Researcher: The target is a bacterial DUF427 domain-containing protein: MSSIMIKMKYDDSVLLQAGDSQIQVIEGNYYVHPDLINLDRFEVSDRIYNCPVKGKCLWVDLNTELGWINDICWVYPQPKEAYQHIAGWFGFYPSHKNYKIKGHL

The starting nanobody, numbered sequentially along its chain, is: QVQLAESGGGLVQPGGSLRLSCSASGGVPIILDMGWYRQAPGKQRELVASISMRRSGKTNYADSVKGRFTISRDNVEKRVYLEMNNLKPEDTAVYYCNAEILERNYWGQGTQVTVSS

The two are predicted to dock like this:
Amino acid sequence: MSSIMIKMKYDDSVLLQAGDSQIQVIEGNYYVHPDLINLDRFEVSDRIYNCPVKGKCLWVDLNTELGWINDICWVYPQPKEAYQHIAGWFGFYPSHKNYKIKGHL
Amino acid sequence: QVQLAESGGGLVQPGGSLRLSCSASGGVPIILDMGWYRQAPGKQRELVASISMRRSGKTNYADSVKGRFTISRDNVEKRVYLEMNNLKPEDTAVYYCNAEILERNYWGQGTQVTVSS
């Protein structure tokens, strides 16, 4: 059974856990199903990246007891045709200063 | 399907106050903006106030309501509120909730606000 767990580095708390059907790996990054994103902690920012390959990307911030962490993940609400399978899924770098990913697919 | 439910309209005397509420349901994870529009008989629908549902929470107001109306939000409950103070007869209209979701716009069925002596 494959799963991953994203844990916050500062206190080792679990940010989210995703099973095989709730994750896609695209270009080395983990895209998680939107149902795993807790809206009382994650908020879309006004910061935009216009990816020439995938389209408009919105950066997402995380609210923690230590304050806001900018750009914890991202989302393509309406990606270009070749990437429609990640529309609305939240992307996480495999390595990040604020979290670690454990497990494998 | 996104559904918007408005409440809080009614009849009020000039100078009075009302608070409109709108909630969004239907399992949409990304709402970019919410707001209020109004339409009086024989007139075009006009923006009253909008608020970003993104972290910045930036607001925009029609000139005719600045200083009298205040928009606010609750991102967790996916709600927006319009506090309407010092109401005038020209504020009489049907008020519609709007949500912009992934570059699409969704509308409520409207709530009547009537300001009359």

Modeller: All structures and binding outcomes here are predicted, not measured.

Researcher: How does changing the binder's glutamate 103 to lysine, in CDR3, alter the interaction?

Modeller: The predicted interaction is greatly diminished. Glu103 grazes target Lys56, and with lysine the binder has no reliable placement. Repulsion between the two positive charges is a plausible cause.

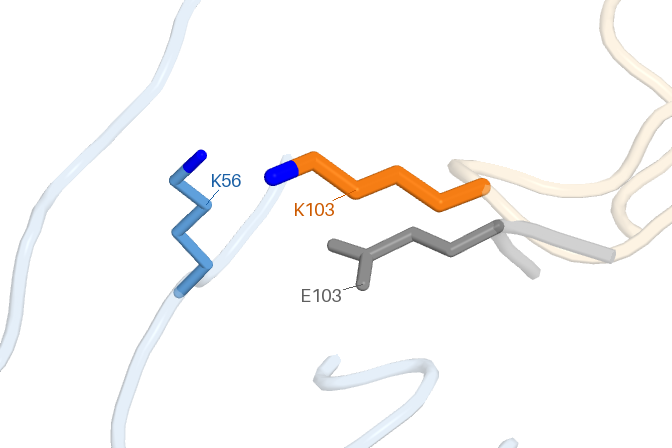
Glutamate 103 to lysine beside target Lys56, with the old side chain gray, the new one orange and target residues blue. Each close-up shows one of several predicted models, with close polar atoms joined by dashes; only those that persist from model to model count as bonds in the text.

Researcher: Would proline 29 to phenylalanine in CDR1, with arginine 54 to valine in CDR2, give me a better binder?

Modeller: No, a worse one is predicted. Pro29 has no lasting contact, while Arg54 lies against target Val44 and Ser45 and forms a salt bridge with Asp46. Valine cannot make that bridge, and the pose becomes uncertain, but neither mutation can be blamed separately.

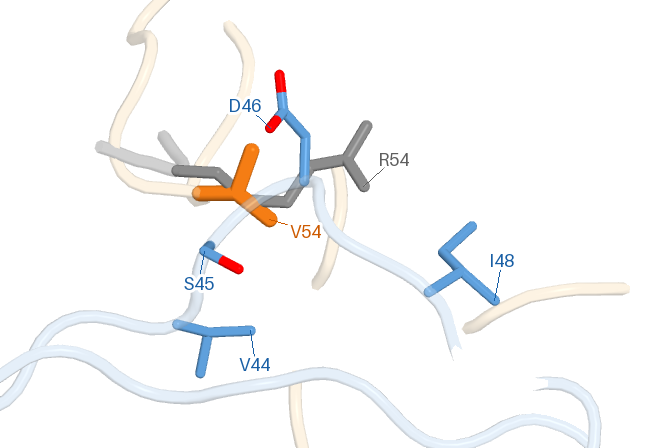
Arginine 54 to valine, with target Val44, Ser45, Asp46 and Ile48.

Researcher: Does leucine 102 to phenylalanine, in CDR3, raise binding?

Modeller: It does in the prediction, and this becomes the incumbent. Leucine touches only target Pro77, whereas the broader ring also reaches Lys56 and Leu58, probably covering more nonpolar surface. Binder Ile101 also gains contact with target Gln78.

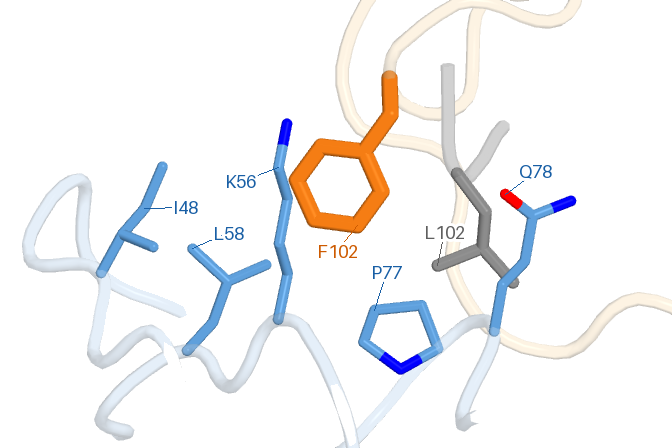
Leucine 102 to phenylalanine, with the old binder overlaid on the new pose, near target Lys56, Leu58 and Pro77.

Researcher: Is the candidate with arginine 55 to glutamine, in CDR2, the better binder?

Modeller: No, it is predicted to be far worse. Arg55 rests against target Glu43, Asp61 and Trp68, forms a salt bridge with Asp61, and hydrogen-bonds to Asn70 and, backbone to backbone, to Val44. Shorter, neutral glutamine yields no dependable pose, suggesting this acidic patch needs arginine's reach and charge.

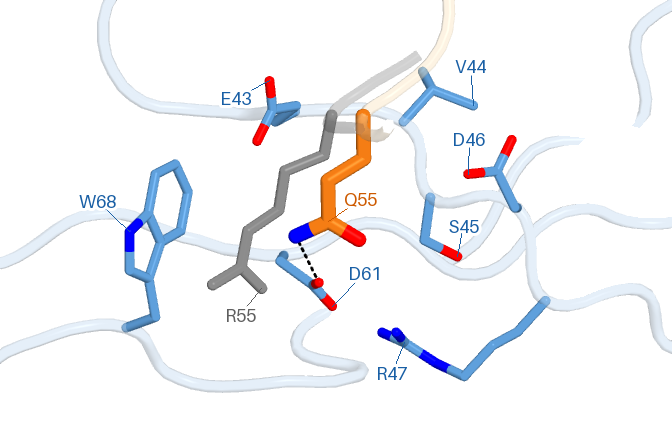
Arginine 55 to glutamine, with target Glu43, Val44, Asp61 and Trp68.

Researcher: How does arginine 54 to lysine change binding?

Modeller: It erodes predicted binding. Lysine keeps the packing on target Val44, Ser45 and Asp46, and the Asp46 salt bridge. Target Glu43 trades a hydrogen bond from binder Asn75 for a salt bridge with binder Arg73. These contacts don't explain the decline.

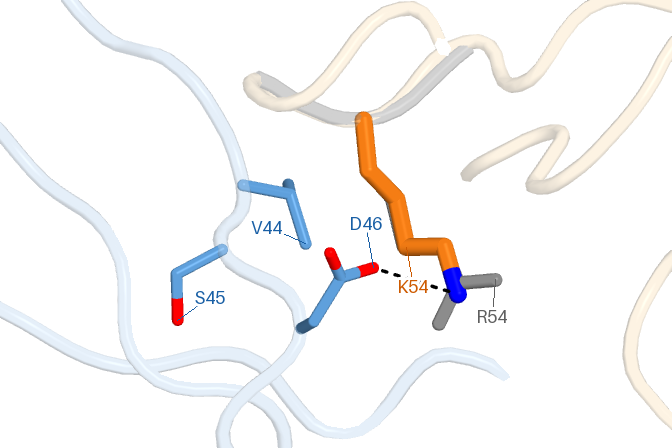
Arginine 54 to lysine, with target Val44, Ser45 and Asp46.

Researcher: What does arginine 104 to threonine, in CDR3, do to the interaction?

Modeller: The modelled interaction is enhanced, making this the incumbent. Arginine only brushes target Gln78, while threonine hydrogen-bonds to it, so a short polar side chain seems to fit better. Target Glu43 again switches from binder Asn75 to Arg73.

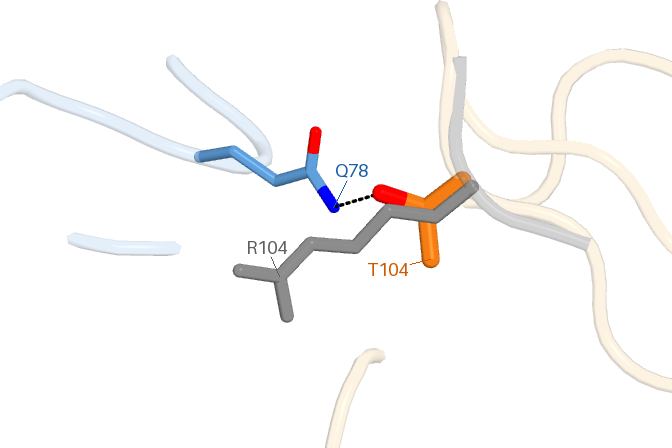
Arginine 104 to threonine, beside target Gln78.

Researcher: Would ordering arginine 54 to asparagine get me a better binder?

Modeller: No, a much worse one is expected, with no trustworthy pose. Asparagine lacks the charge to pair with target Asp46 and is shorter for packing along Val44 and Ser45. Since lysine also falls short, charge alone is probably not enough.

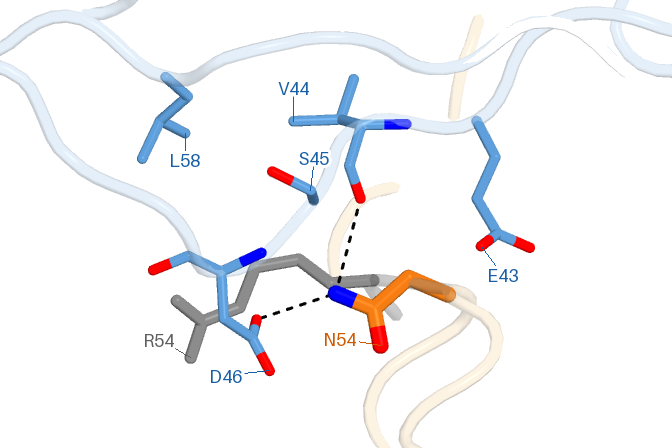
Arginine 54 to asparagine, with target Val44, Ser45 and Asp46.

Researcher: Say whether isoleucine 101 to valine, in CDR3, raises binding.

Modeller: It doesn't; predicted binding is about flat, and isoleucine stays. Both side chains lie against target Gln78, so the extra carbon appears dispensable.

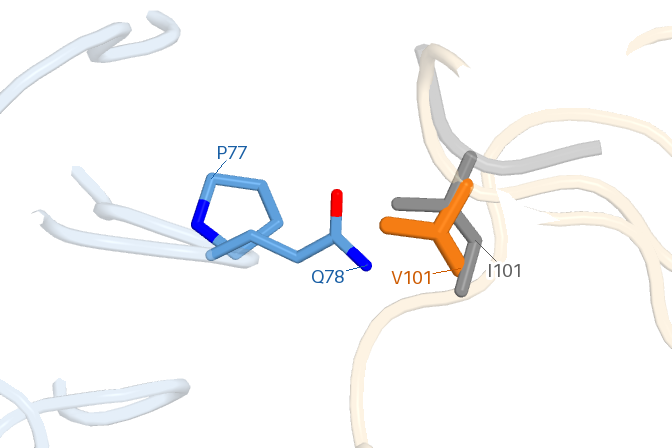
Isoleucine 101 to valine, with target Pro77 and Gln78.

Researcher: Is leucine 32 to phenylalanine, in CDR1, predicted to be better?

Modeller: No, far worse. Leu32 makes a hydrophobic contact with target Leu58, and with phenylalanine the binder finds no convincing position. The ring may be too bulky for the loop as it sits here.

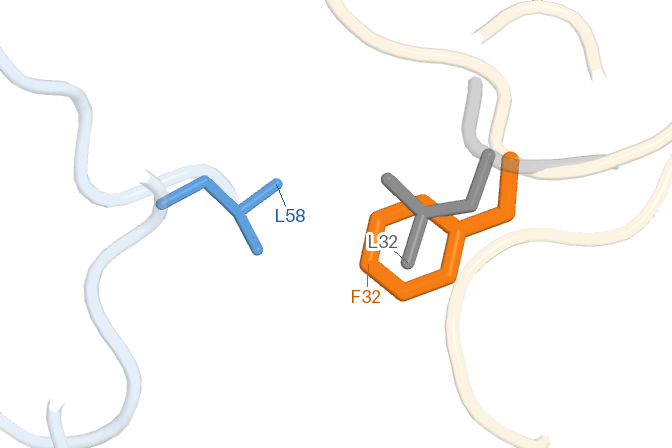
Leucine 32 to phenylalanine, beside target Leu58.

Researcher: Explain how serine 56 to tyrosine, in CDR2, changes binding.

Modeller: It leaves computed binding roughly as is, so serine stays. Serine's hydrogen bond to target Asp46 goes, as does binder Arg54's packing on that residue, and tyrosine merely skims Glu43. A new salt bridge between binder Glu103 and target Lys56 may compensate.

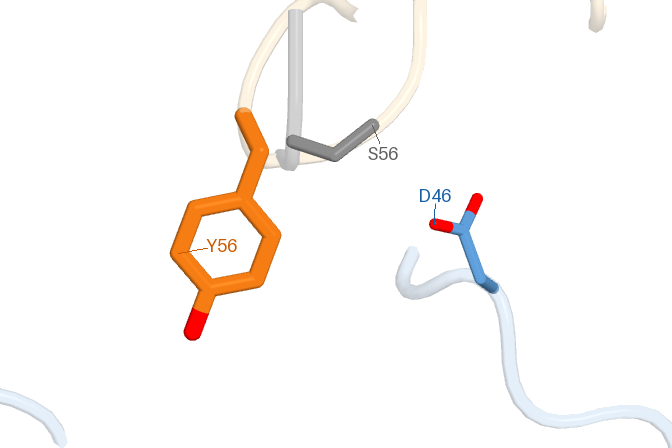
Serine 56 to tyrosine, near target Asp46.

Researcher: How do leucine 32 to phenylalanine and isoleucine 101 to valine together alter the interaction?

Modeller: The predicted interaction is sharply diminished. The original residues touch target Leu58 and Gln78 respectively, but this candidate cannot be placed with confidence. Given the single mutations, Phe32 is the likely cause, and valine does not offset it.

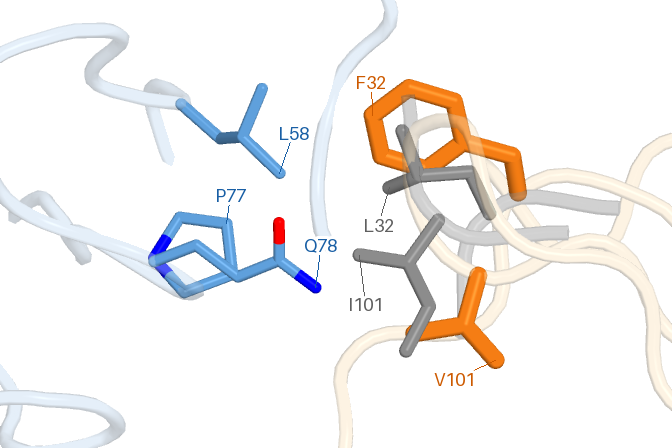
Leucine 32 to phenylalanine and isoleucine 101 to valine, with target Leu58, Pro77 and Gln78.

Researcher: Would proline 29 to phenylalanine with leucine 32 to phenylalanine give me a better binder?

Modeller: Yes, a better one is predicted, and it becomes the incumbent. Pro29 grazed target Gly88 and Leu32 touched Leu58, yet neither new ring holds a steady target contact. Instead, binder Val28 gains target Gly88 and Phe90, and binder Ile30 gains Leu39 while leaving Pro77. Binder Arg54 loses packing on target Ser45 and Asp46.

Replacing the rigid proline may let CDR1 rearrange, accommodating Phe32 and presenting its neighbours to a hydrophobic patch. Phe29 never appears alone, so the gain belongs to the pair.

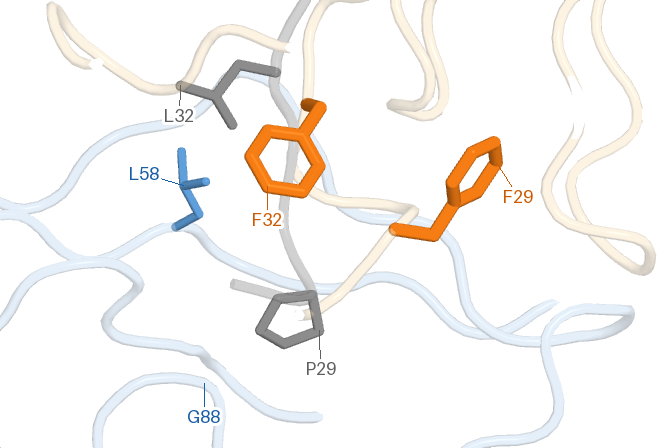
Proline 29 and leucine 32, each to phenylalanine, with target Leu58 and Gly88.

Researcher: Does serine 56 to aspartate raise binding?

Modeller: It doesn't; it lowers predicted binding steeply. The hydrogen bond to target Asp46 gives way to a glancing contact with Glu43. Binder Arg54 and Arg55 lose their packing and backbone bond, respectively, with target Val44, and Arg55 stops packing on Asp61.

New contacts don't compensate: binder Arg54 with target Asp46, Arg55 with Glu43 through a salt bridge, and Asn75 with Leu39. Tyrosine also gave up serine's bond but was tolerated, so the likelier problem is negative charge facing an acidic surface.

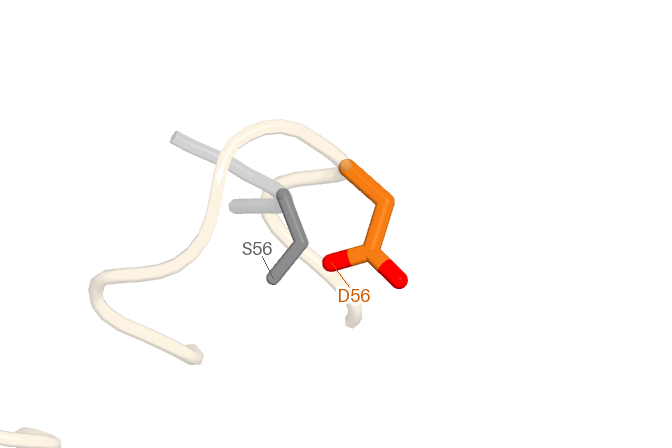
Serine 56 to aspartate, with the old binder overlaid on the new pose and no target residue near enough to draw.

Researcher: Is isoleucine 30 to phenylalanine, in CDR1, an improvement?

Modeller: No, it is predicted to be much worse. The ring keeps isoleucine's contacts with target Leu39, Val44 and Phe90 and adds Ile37, but the binder's framework Lys78 loses Leu39. The extra bulk may push the binder out of its fit.

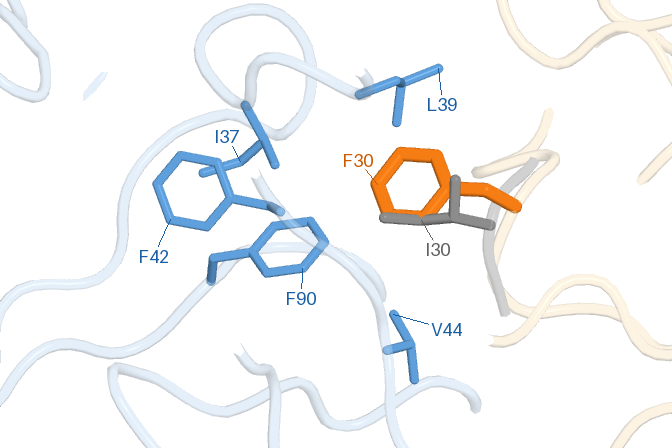
Isoleucine 30 to phenylalanine, with target Ile37, Leu39, Val44 and Phe90.

Researcher: What does phenylalanine 102 to tyrosine do to binding?

Modeller: It severely erodes modelled binding. Tyrosine keeps target Lys56 and Pro77 but exchanges Leu58 for Gln78. Its hydroxyl may draw the ring away from the nonpolar surface that phenylalanine covers.

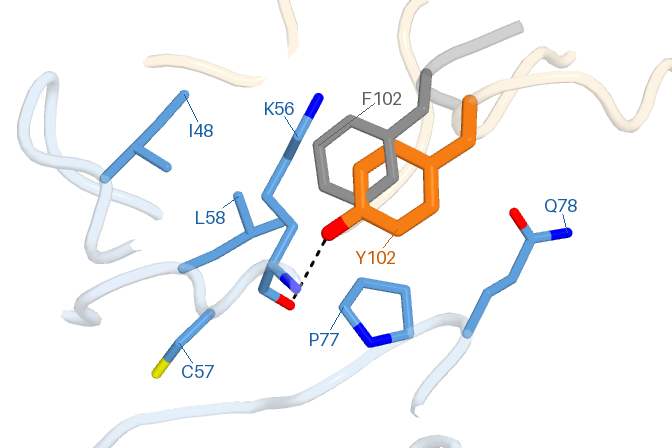
Phenylalanine 102 to tyrosine, with target Lys56, Leu58, Pro77 and Gln78.

Researcher: How does isoleucine 30 to leucine alter the interaction?

Modeller: The predicted interaction is essentially unaltered, so the incumbent stays. Leucine keeps target Leu39 and Val44 but loses Phe90, and binder Val28 loses target Pro34. A similarly sized aliphatic side chain seems sufficient.

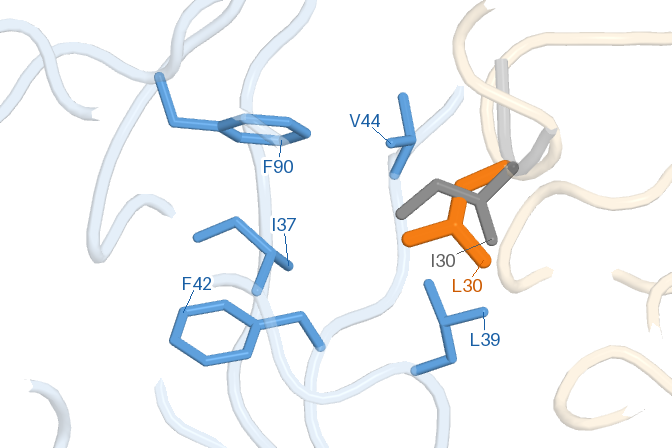
Isoleucine 30 to leucine, with target Leu39, Val44 and Phe90.

Researcher: Which design is best overall?

Modeller: The one carrying Phe29, Phe32, Phe102 and Thr104, predicted to bind far better than the start, with a confidently modelled interface: QVQLAESGGGLVQPGGSLRLSCSASGGVFIIFDMGWYRQAPGKQRELVASISMRRSGKTNYADSVKGRFTISRDNVEKRVYLEMNNLKPEDTAVYYCNAEIFETNYWGQGTQVTVSS

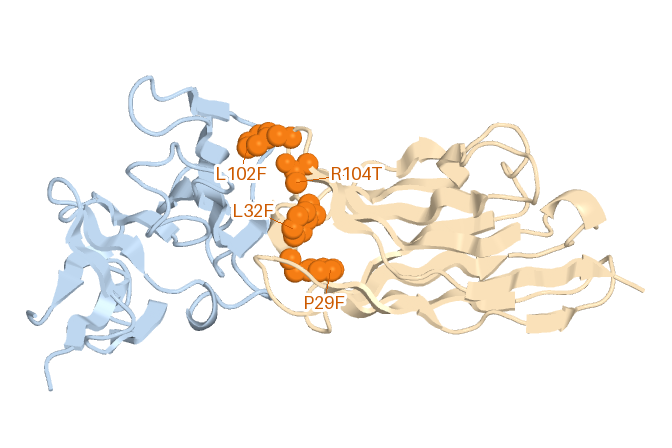
The final complex, with the target pale blue, the binder pale orange and the changed side chains as orange spheres.

Researcher: What does this target want from a binder?

Modeller: In CDR2, the predictions favor arginines at 54 and 55, paired with target Asp46 and Asp61. In CDR3, they favor phenylalanine at 102 against target Lys56, Leu58 and Pro77, and threonine at 104 bonding to Gln78. Position 101 accepts isoleucine or valine.

In CDR1, they favor Val28 against target Pro34, Gly88 and Phe90, and isoleucine or leucine at 30 against Leu39 and Val44. Phenylalanine at 32 helps only alongside phenylalanine at 29.

They argue against replacing either CDR2 arginine, even with lysine at 54, and against aspartate at 56, lysine at 103, phenylalanine at 30 and tyrosine at 102.